# Side-chain chemistry at an antibody interface with an Amphi-Trp domain-containing protein

An acidic protein surface poses a chemical problem for a binder: carboxylates are well solvated, and covering them is costly unless new partners replace the displaced water. The site examined here, on an Amphi-Trp domain-containing protein, mixed glutamate and aspartate with histidines and a few aliphatic residues. All structures and binding outcomes below were predicted computationally, and none was measured.

Target sequence: MNADTLQTELEDAGELMVTVEGIDKPLELHIHDTEIGSEKITLELVDGELVFDLDSVAAYWKHQHSLDDYGL

Starting antibody Fv: VH: EVKLVESGGGLVQPGGSLSLSCAASGFTFSRILITWVRQPPGKALEWLALIKSRSNGETTEYSASVKGRFTISRDNSQSILYLQMNALRAEDSATYYCTRYGAGVPGLAYWGQGTTLTVSS VL: DIQMTQSPASLSVSVGETVTITCRATKNDRYELAWYQQKQGRSPQLLVYAADKLEDGVPSRFSGSGSGTQFSLRINSLQSEDFGNYYCQHDNYYQGTFGGGTKLEIK

Backbone model:
Amino acid sequence: MNADTLQTELEDAGELMVTVEGIDKPLELHIHDTEIGSEKITLELVDGELVFDLDSVAAYWKHQHSLDDYGL
Amino acid sequence: EVKLVESGGGLVQPGGSLSLSCAASGFTFSRILITWVRQPPGKALEWLALIKSRSNGETTEYSASVKGRFTISRDNSQSILYLQMNALRAEDSATYYCTRYGAGVPGLAYWGQGTTLTVSS
Amino acid sequence: DIQMTQSPASLSVSVGETVTITCRATKNDRYELAWYQQKQGRSPQLLVYAADKLEDGVPSRFSGSGSGTQFSLRINSLQSEDFGNYYCQHDNYYQGTFGGGTKLEIK
């Protein structure tokens, strides 16, 4: 995956969903917790960091939030 | 443990200047977007400014109420956030907080104790 | 700039009651809606992010809901430690705007 492309998309939306080879669930990246390097991505976690290869990113998309409103 | 400690508040005359500091520890400061929020006595929280991480160019955003008068900056080597405040007015009297987002959380999960600025004529 | 209208401004209620606080944004941009609690003499504490997600350690009696321009915070079975001030915030990662606040007082 191209680092500049991911950085641009993350800056545009503030958050980005990615799939990573070897990680079962999609990850949510935010502008405030993600560092995109030339070879690796570092994602801050509550109790540590997750580091994965940029080349392991298989897909990305912009997160869409949808909530039901029950008329509160 | 994430820690944010504000300092530099005090009493200033209208038109004066003051610089606030926020000492950060327990996380890699240079990687983290940091925000200033203030609260006038007995009033609501007011978002003021943010500065992005080193890898995101340390670019800044300001609320309209302080743009042109306040400057947010960071010293990543010392893990200190600054707020330079110029042309102070009575309405700038408030407790000033530095705050940051939680990991994986689009919300301000960590707050300092605040430092109080009083601008009085 | 986005404006946030929060209501009510104050609420006087008894322990055990259920309360709802509302927030309305002036426009529906890409943004995250958060709720904060501030007890007297303390810094704010994040309760809800992304409109309906509870921050870790927040009791399940709190819940958030809403979308578009209208959002709510619900507190079921109100406890004595829940009295204080509540703020919503619209946050698009580039600017944040707080609502005017709701003071929740014991009756």
């Amino acid at each position: 995956m191209n680092a500049d492309t991911l950085q641009t998309e993350l800056e545009d939306a503030g958050e980005l969903m990615v799939t990573v080879e070897g990680i079962d669930k999609p990850l949510e990246l935010h502008i405030h917790d993600t560092e995109i390097g030339s070879e690796k991505i570092t994602l801050e976690l509550v109790d540590g960091e997750l580091v994965f290869d940029l080349d392991s990113v298989a897909a990305y998309w912009k997160h869409q939030h949808s909530l039901d409103d029950y008329g509160l | 443990e994430v820690k944010l400690v504000e300092s530099g508040g005090g009493l200033v005359q209208p038109g004066g200047s003051l610089s606030l500091s926020c000492a950060a520890s327990g996380f890699t400061f240079s990687r983290i977007l940091i925000t200033w929020v203030r609260q006038p006595p007995g009033k609501a929280l007011e978002w003021l400014a943010l500065i992005k991480s080193r890898s995101n160019g340390e670019t800044t955003e300001y609320s309209a109420s302080v743009k042109g008068r306040f400057t947010i900056s960071r010293d990543n080597s010392q893990s200190i956030l600054y707020l330079q405040m110029n042309a102070l007015r009575a309405e700038d009297s408030a407790t000033y907080y530095c705050t940051r987002y939680g990991a994986g959380v689009p919300g301000l999960a960590y707050w300092g104790q605040g430092t109080t600025l009083t601008v009085s004529s | 700039d986005i404006q946030m209208t929060q209501s009510p401004a104050s609420l006087s209620v008894s322990v055990g009651e259920t309360v709802t606080i509302t927030c309305r944004a002036t426009k529906n941009d890409r943004y995250e809606l958060a709720w904060y609690q501030q007890k007297q003499g303390r810094s704010p504490q994040l309760l809800v992010y992304a409109a309906d997600k509870l921050e870790d350690g927040v009791p399940s009696r709190f819940s958030g809901s809403g979308s578009g321009t209208q959002f709510s915070l619900r507190i079921n079975s109100l406890q004595s430690e829940d009295f204080g001030n509540y703020y919503c915030q619209h946050d698009n990662y580039y600017q944040g705007t707080f609502g005017g606040g709701t003071k929740l007082e014991i009756k």

Residues were numbered sequentially along each chain, and those of the antibody are marked heavy or light. Each mutant was made from, and compared with, the best design so far, termed the template.

## 1. Heavy A103P

Heavy A103P, in CDR-H3, raised predicted affinity and was retained. Alanine had rested against target E44 and L45, and proline extended this contact to V46. Its ring probably covered the aliphatic patch more fully and may also have stiffened the loop.

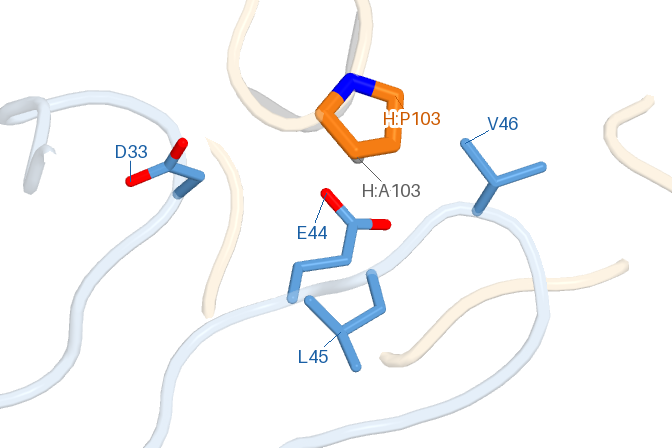
Heavy A103P is shown with target D33, E44, L45 and V46, with the old side chain gray, the new one orange and target residues blue. Here and below, any dashes link polar atoms that lie close in one sampled model; the discussion ignores those that don't recur across predictions.

## 2. Heavy R31E

With heavy R31E, predicted affinity was far lower, and the template stood. The CDR-H1 arginine had formed salt bridges with target E35 and E49 and lain against T42, whereas the mutant could not be placed reliably. Glutamate presumably turned attraction to these carboxylates into repulsion.

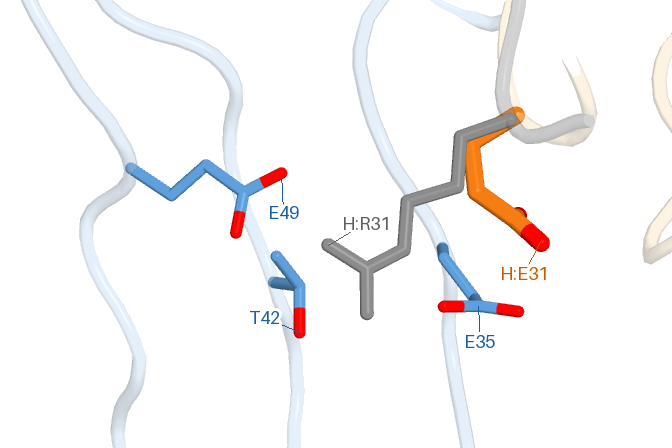
Heavy R31E is overlaid on the template's pose beside target E35, T42 and E49.

## 3. Heavy G104D

Heavy G104D left predicted affinity about the same and was not adopted. Both residues hydrogen-bonded to target D33 through the CDR-H3 backbone, which may explain why adding a side chain, even an acidic one, mattered little.

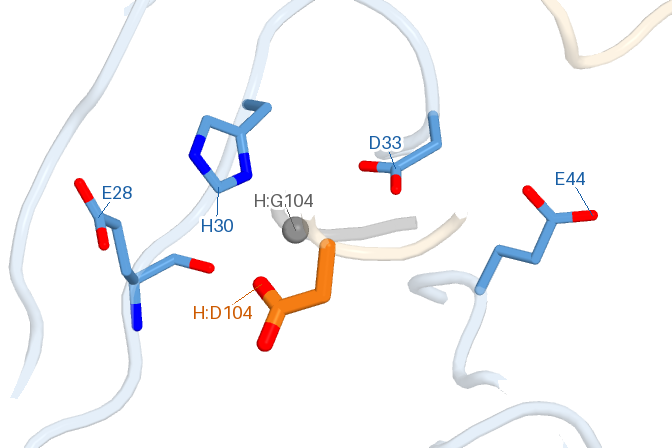
Heavy G104D is shown with target E28, H30, D33 and E44.

## 4. Light E32Y

Light E32Y gave higher predicted affinity and entered the template. The CDR-L1 glutamate had sat close to the like charge of target E15. Tyrosine instead packed against E15 and hydrogen-bonded to it, plausibly exchanging a repulsion for a favorable contact. Elsewhere, heavy G102 gained a backbone hydrogen bond to target H32.

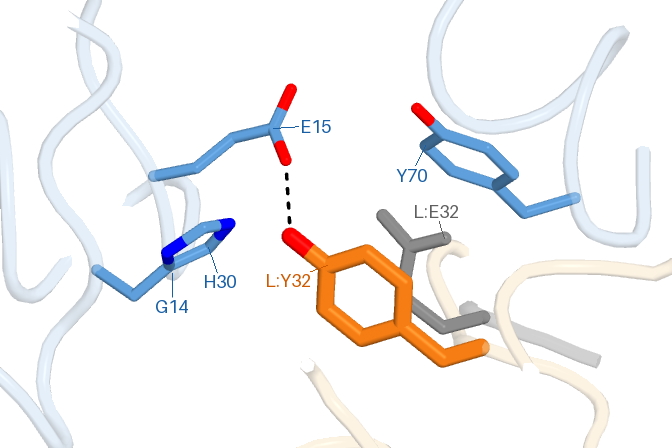
Light E32Y appears with target G14, E15, H30 and Y70.

## 5. Light Y93K

Light Y93K lowered predicted affinity sharply and was discarded. The CDR-L3 tyrosine had covered target G14, I31 and H32 and hydrogen-bonded to H32. No dependable binding mode emerged with lysine, suggesting that a flexible cation could not replace this ring, even on an acidic target.

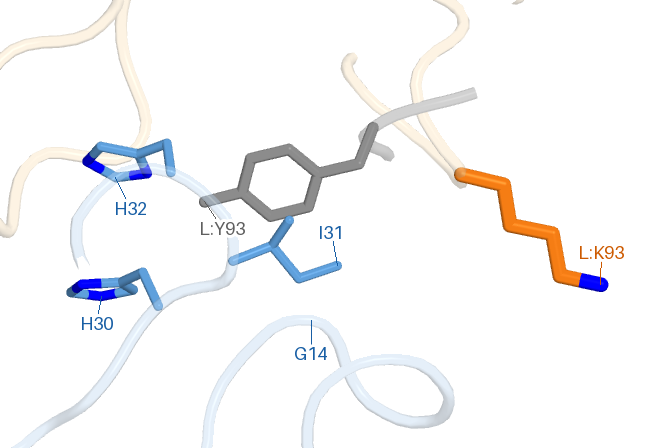
Light Y93K is overlaid on the template's pose beside target G14, H30, I31 and H32.

## 6. Heavy N56L

For heavy N56L, predicted affinity was higher, and the mutant became the template. The CDR-H2 asparagine had hydrogen-bonded to target Q7 and the backbone of I31. Leucine gave up these bonds and lay against target E11 as the antibody shifted. The local contacts alone did not explain the gain.

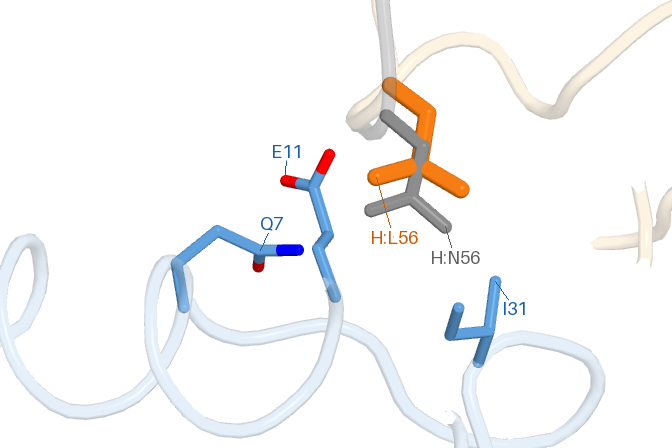
Heavy N56L is shown with target Q7, E11 and I31.

## 7. Heavy S55N

Heavy S55N made no appreciable difference to predicted affinity, so serine stayed. Although the pose moved, both small polar residues leaned on target E35 from CDR-H2, and the amide added no new interaction.

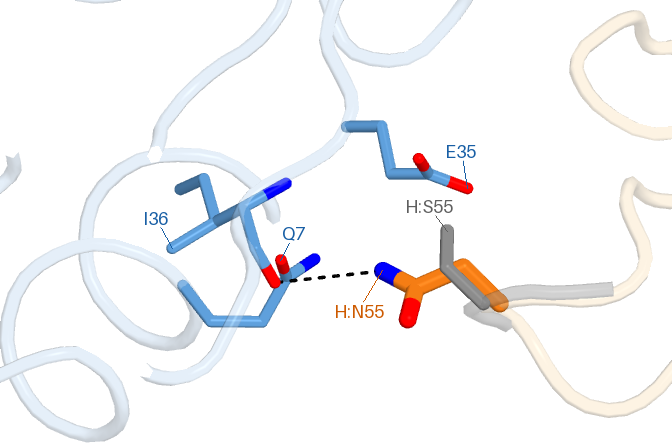
Heavy S55N appears with target Q7, E35 and I36.

## 8. Heavy G107A

Heavy G107A led to higher predicted affinity and was carried forward. Neither residue touched the target consistently, so the contacts offered no explanation. Alanine may have acted indirectly by restricting the conformations of CDR-H3.

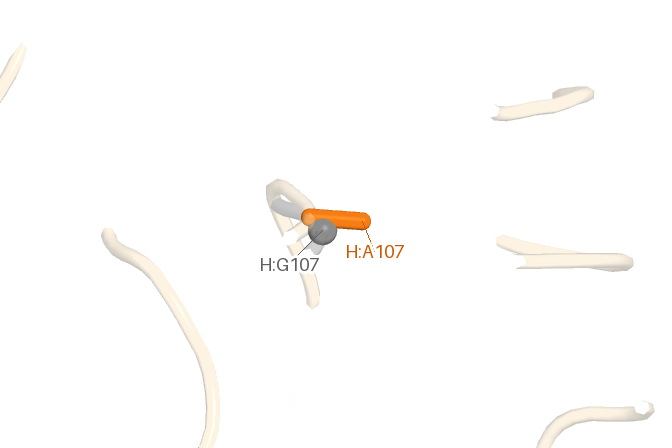
Heavy G107A is shown with no target residue near enough to be drawn.

## 9. Heavy L33F/light Y94K

Together, heavy L33F/light Y94K raised predicted affinity, and both substitutions were kept. In CDR-H1, leucine had contacted target H32, while phenylalanine reached I31 as well. In CDR-L3, tyrosine had only grazed target E11, and lysine found no lasting partner. Broader aromatic packing was a plausible cause, but neither substitution was tested alone.

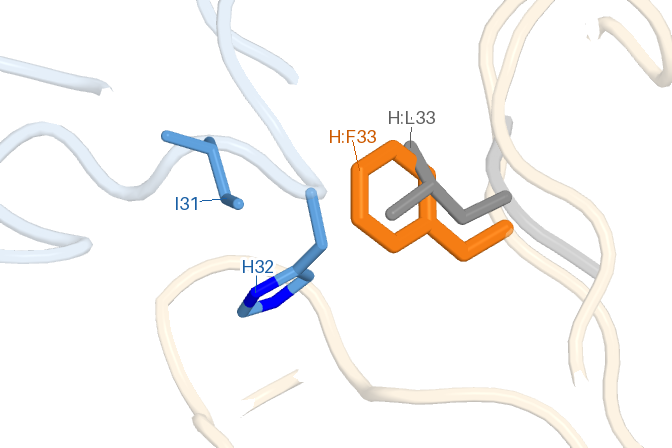
Heavy L33F is shown with target I31 and H32.

## 10. Heavy R100Y/light Y93H

The heavy R100Y/light Y93H mutant had far lower predicted affinity and was set aside. Heavy R100 had formed a salt bridge with target E44, and light Y93 had engaged target G14, I31 and H32. The mutant's placement was uncertain. Loss of the charge, the smaller ring at light 93, or both could have been responsible.

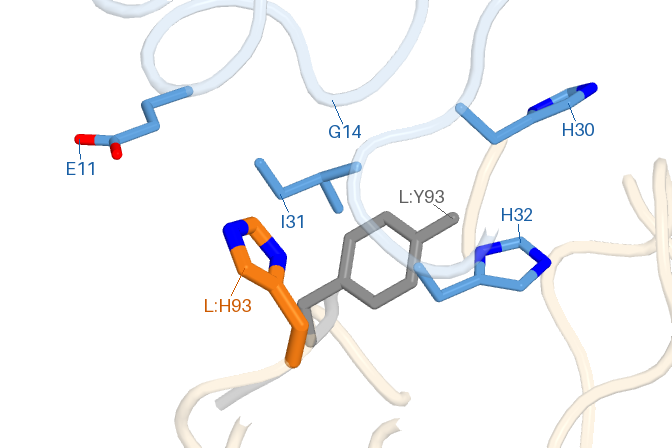
Light Y93H appears with target E11, G14, H30, I31 and H32.

## 11. Heavy F33W

After heavy F33W, predicted affinity was essentially unchanged, and phenylalanine remained. Tryptophan met the same target residues, I31 and H32, so the position apparently had room for a larger ring without benefiting from it.

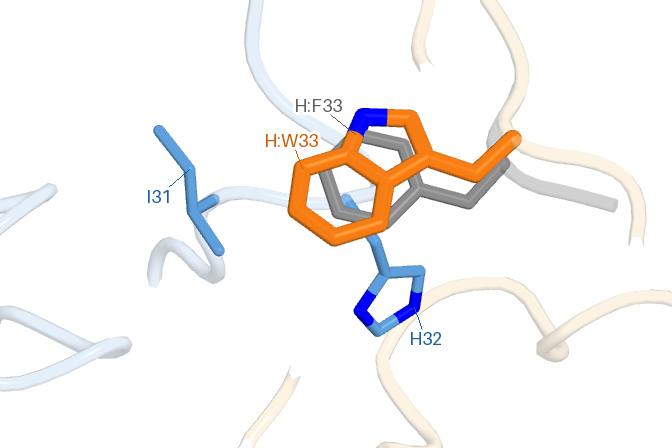
Heavy F33W is shown with target I31 and H32.

## 12. Heavy G102M

Heavy G102M produced much lower predicted affinity and was rejected. Glycine's backbone hydrogen bond to target H32 gave way to methionine packing against target V46, and the antibody moved. Light Y32 lost its hydrogen bond to target E15, light R30 left target A13, and heavy R31 left target T42.

New contacts evidently did not compensate: light Y31 met target E15 and H30, and light Y32 bonded to the backbone of target A13. The template's arrangement probably depended on glycine's small size or backbone freedom.

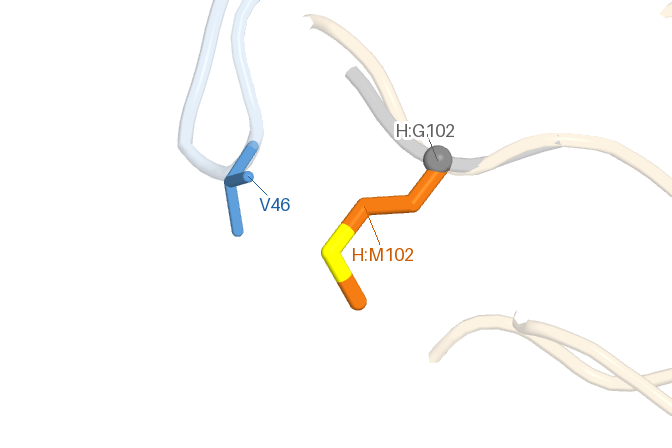
Heavy G102M appears with target V46.

## 13. Heavy L56N

The reversion heavy L56N yielded similar predicted affinity, and the template kept leucine. By now, leucine only brushed target Q7, E11 and I31. Asparagine hydrogen-bonded to Q7 and packed against I31, while heavy R31 lost contact with target T42. Leucine's earlier advantage thus seemed to depend on the surrounding design.

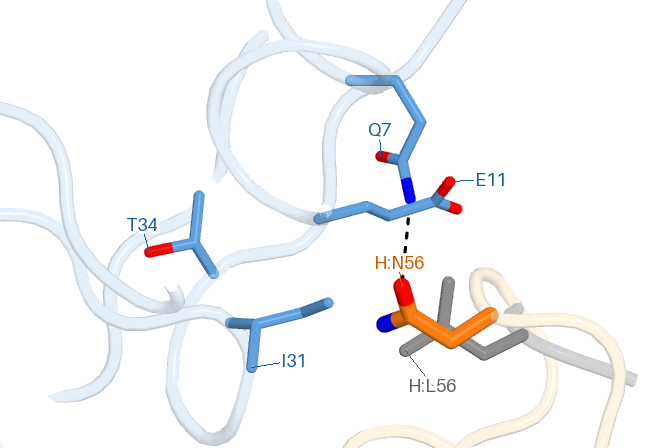
Heavy L56N is shown with target Q7, E11, I31 and T34.

## 14. Heavy P106D

With heavy P106D, predicted affinity was lower, and proline was retained. Proline had rested on target H30. Aspartate kept that contact and hydrogen-bonded to H30 and H32, but approached the negative charge of target E15.

In the shifted pose, heavy L56 reached target E11 and the heavy G104 backbone bonded to target H30. However, heavy G102 and light Y93 lost their hydrogen bonds to target H32, and light Y93 left target G14. Repulsion and these losses probably outweighed the gains.

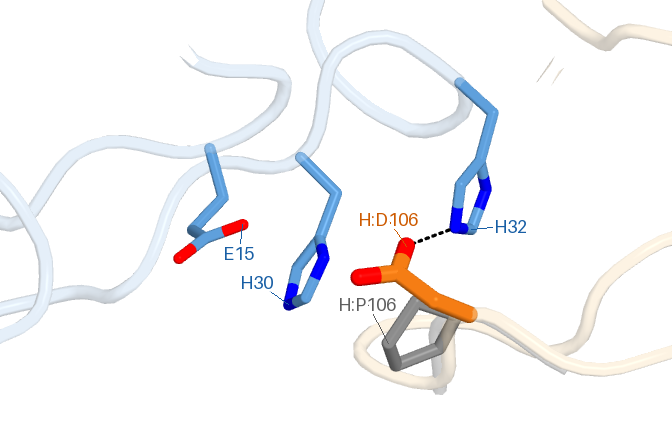
Heavy P106D appears with target E15, H30 and H32.

## 15. Heavy I32Y/F33I

Heavy I32Y/F33I lowered predicted affinity greatly and was not kept. Heavy I32 had made only glancing contact with target H32 and E44, whereas tyrosine packed against E44 and hydrogen-bonded to it. Heavy I33 retained target H32 but lost I31. Meanwhile, heavy L56 gained contact with target E11, and heavy R31 left target T42. Reduced aromatic coverage at heavy 33 or added bulk at heavy 32 might have caused the loss, but their effects could not be separated.

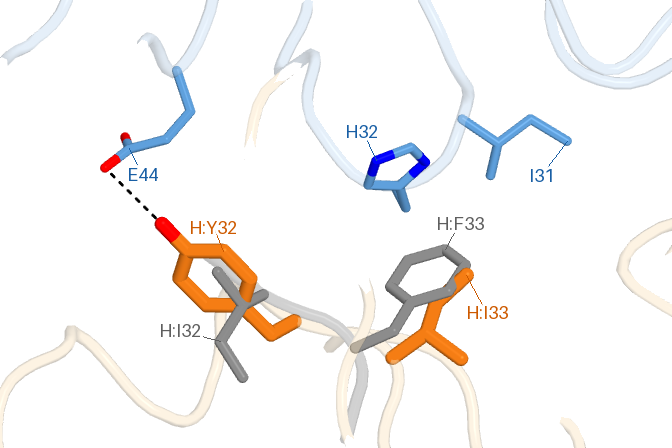
Heavy I32Y/F33I is shown with target I31, H32 and E44.

## The resulting design and the preferences of the site

The best design carried heavy L33F/N56L/A103P/G107A and light E32Y/Y94K. Its predicted affinity was far higher than that of the starting antibody, and its interface was modelled with confidence.

Final sequences: VH: EVKLVESGGGLVQPGGSLSLSCAASGFTFSRIFITWVRQPPGKALEWLALIKSRSLGETTEYSASVKGRFTISRDNSQSILYLQMNALRAEDSATYYCTRYGPGVPALAYWGQGTTLTVSS VL: DIQMTQSPASLSVSVGETVTITCRATKNDRYYLAWYQQKQGRSPQLLVYAADKLEDGVPSRFSGSGSGTQFSLRINSLQSEDFGNYYCQHDNYKQGTFGGGTKLEIK

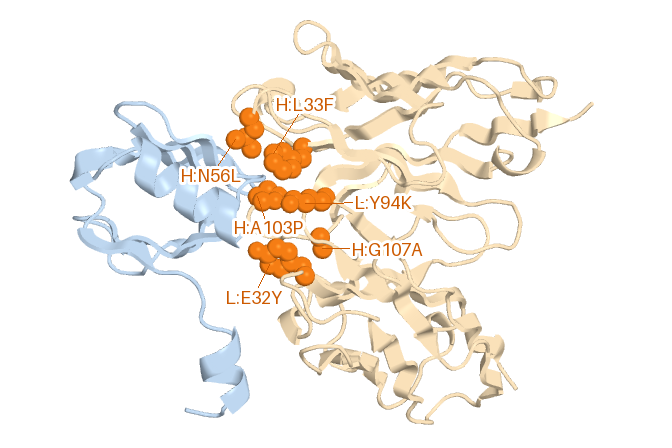
The final complex is shown with the target pale blue, the antibody pale orange and side chains that differ from the start as orange spheres.

The predictions favored positive charge where it had specific partners: arginine at heavy 31 for target E35 and E49, and probably at heavy 100 for target E44, although the latter was never changed alone. Opposite target E15, they preferred a neutral, hydrogen-bonding tyrosine to glutamate at light 32.

Around target I31 and H32, they favored aromatic rings, with tyrosine at light 93 and, less certainly, phenylalanine or tryptophan at heavy 33. CDR-H3 supplied backbone hydrogen bonds to target H32 and D33. It fared best with glycine at heavy 102, proline at heavy 103 against target E44 to V46, proline at heavy 106 against target H30, and alanine at heavy 107. Heavy 55, 56 and 104 were more permissive.

The changes to avoid, according to the predictions, were acidic residues at heavy 31 or 106, where they faced target glutamates, bulk at heavy 102, and loss of the tyrosine at light 93. Additional hydrogen bonds brought no net benefit when they came at the expense of the existing network around target H32.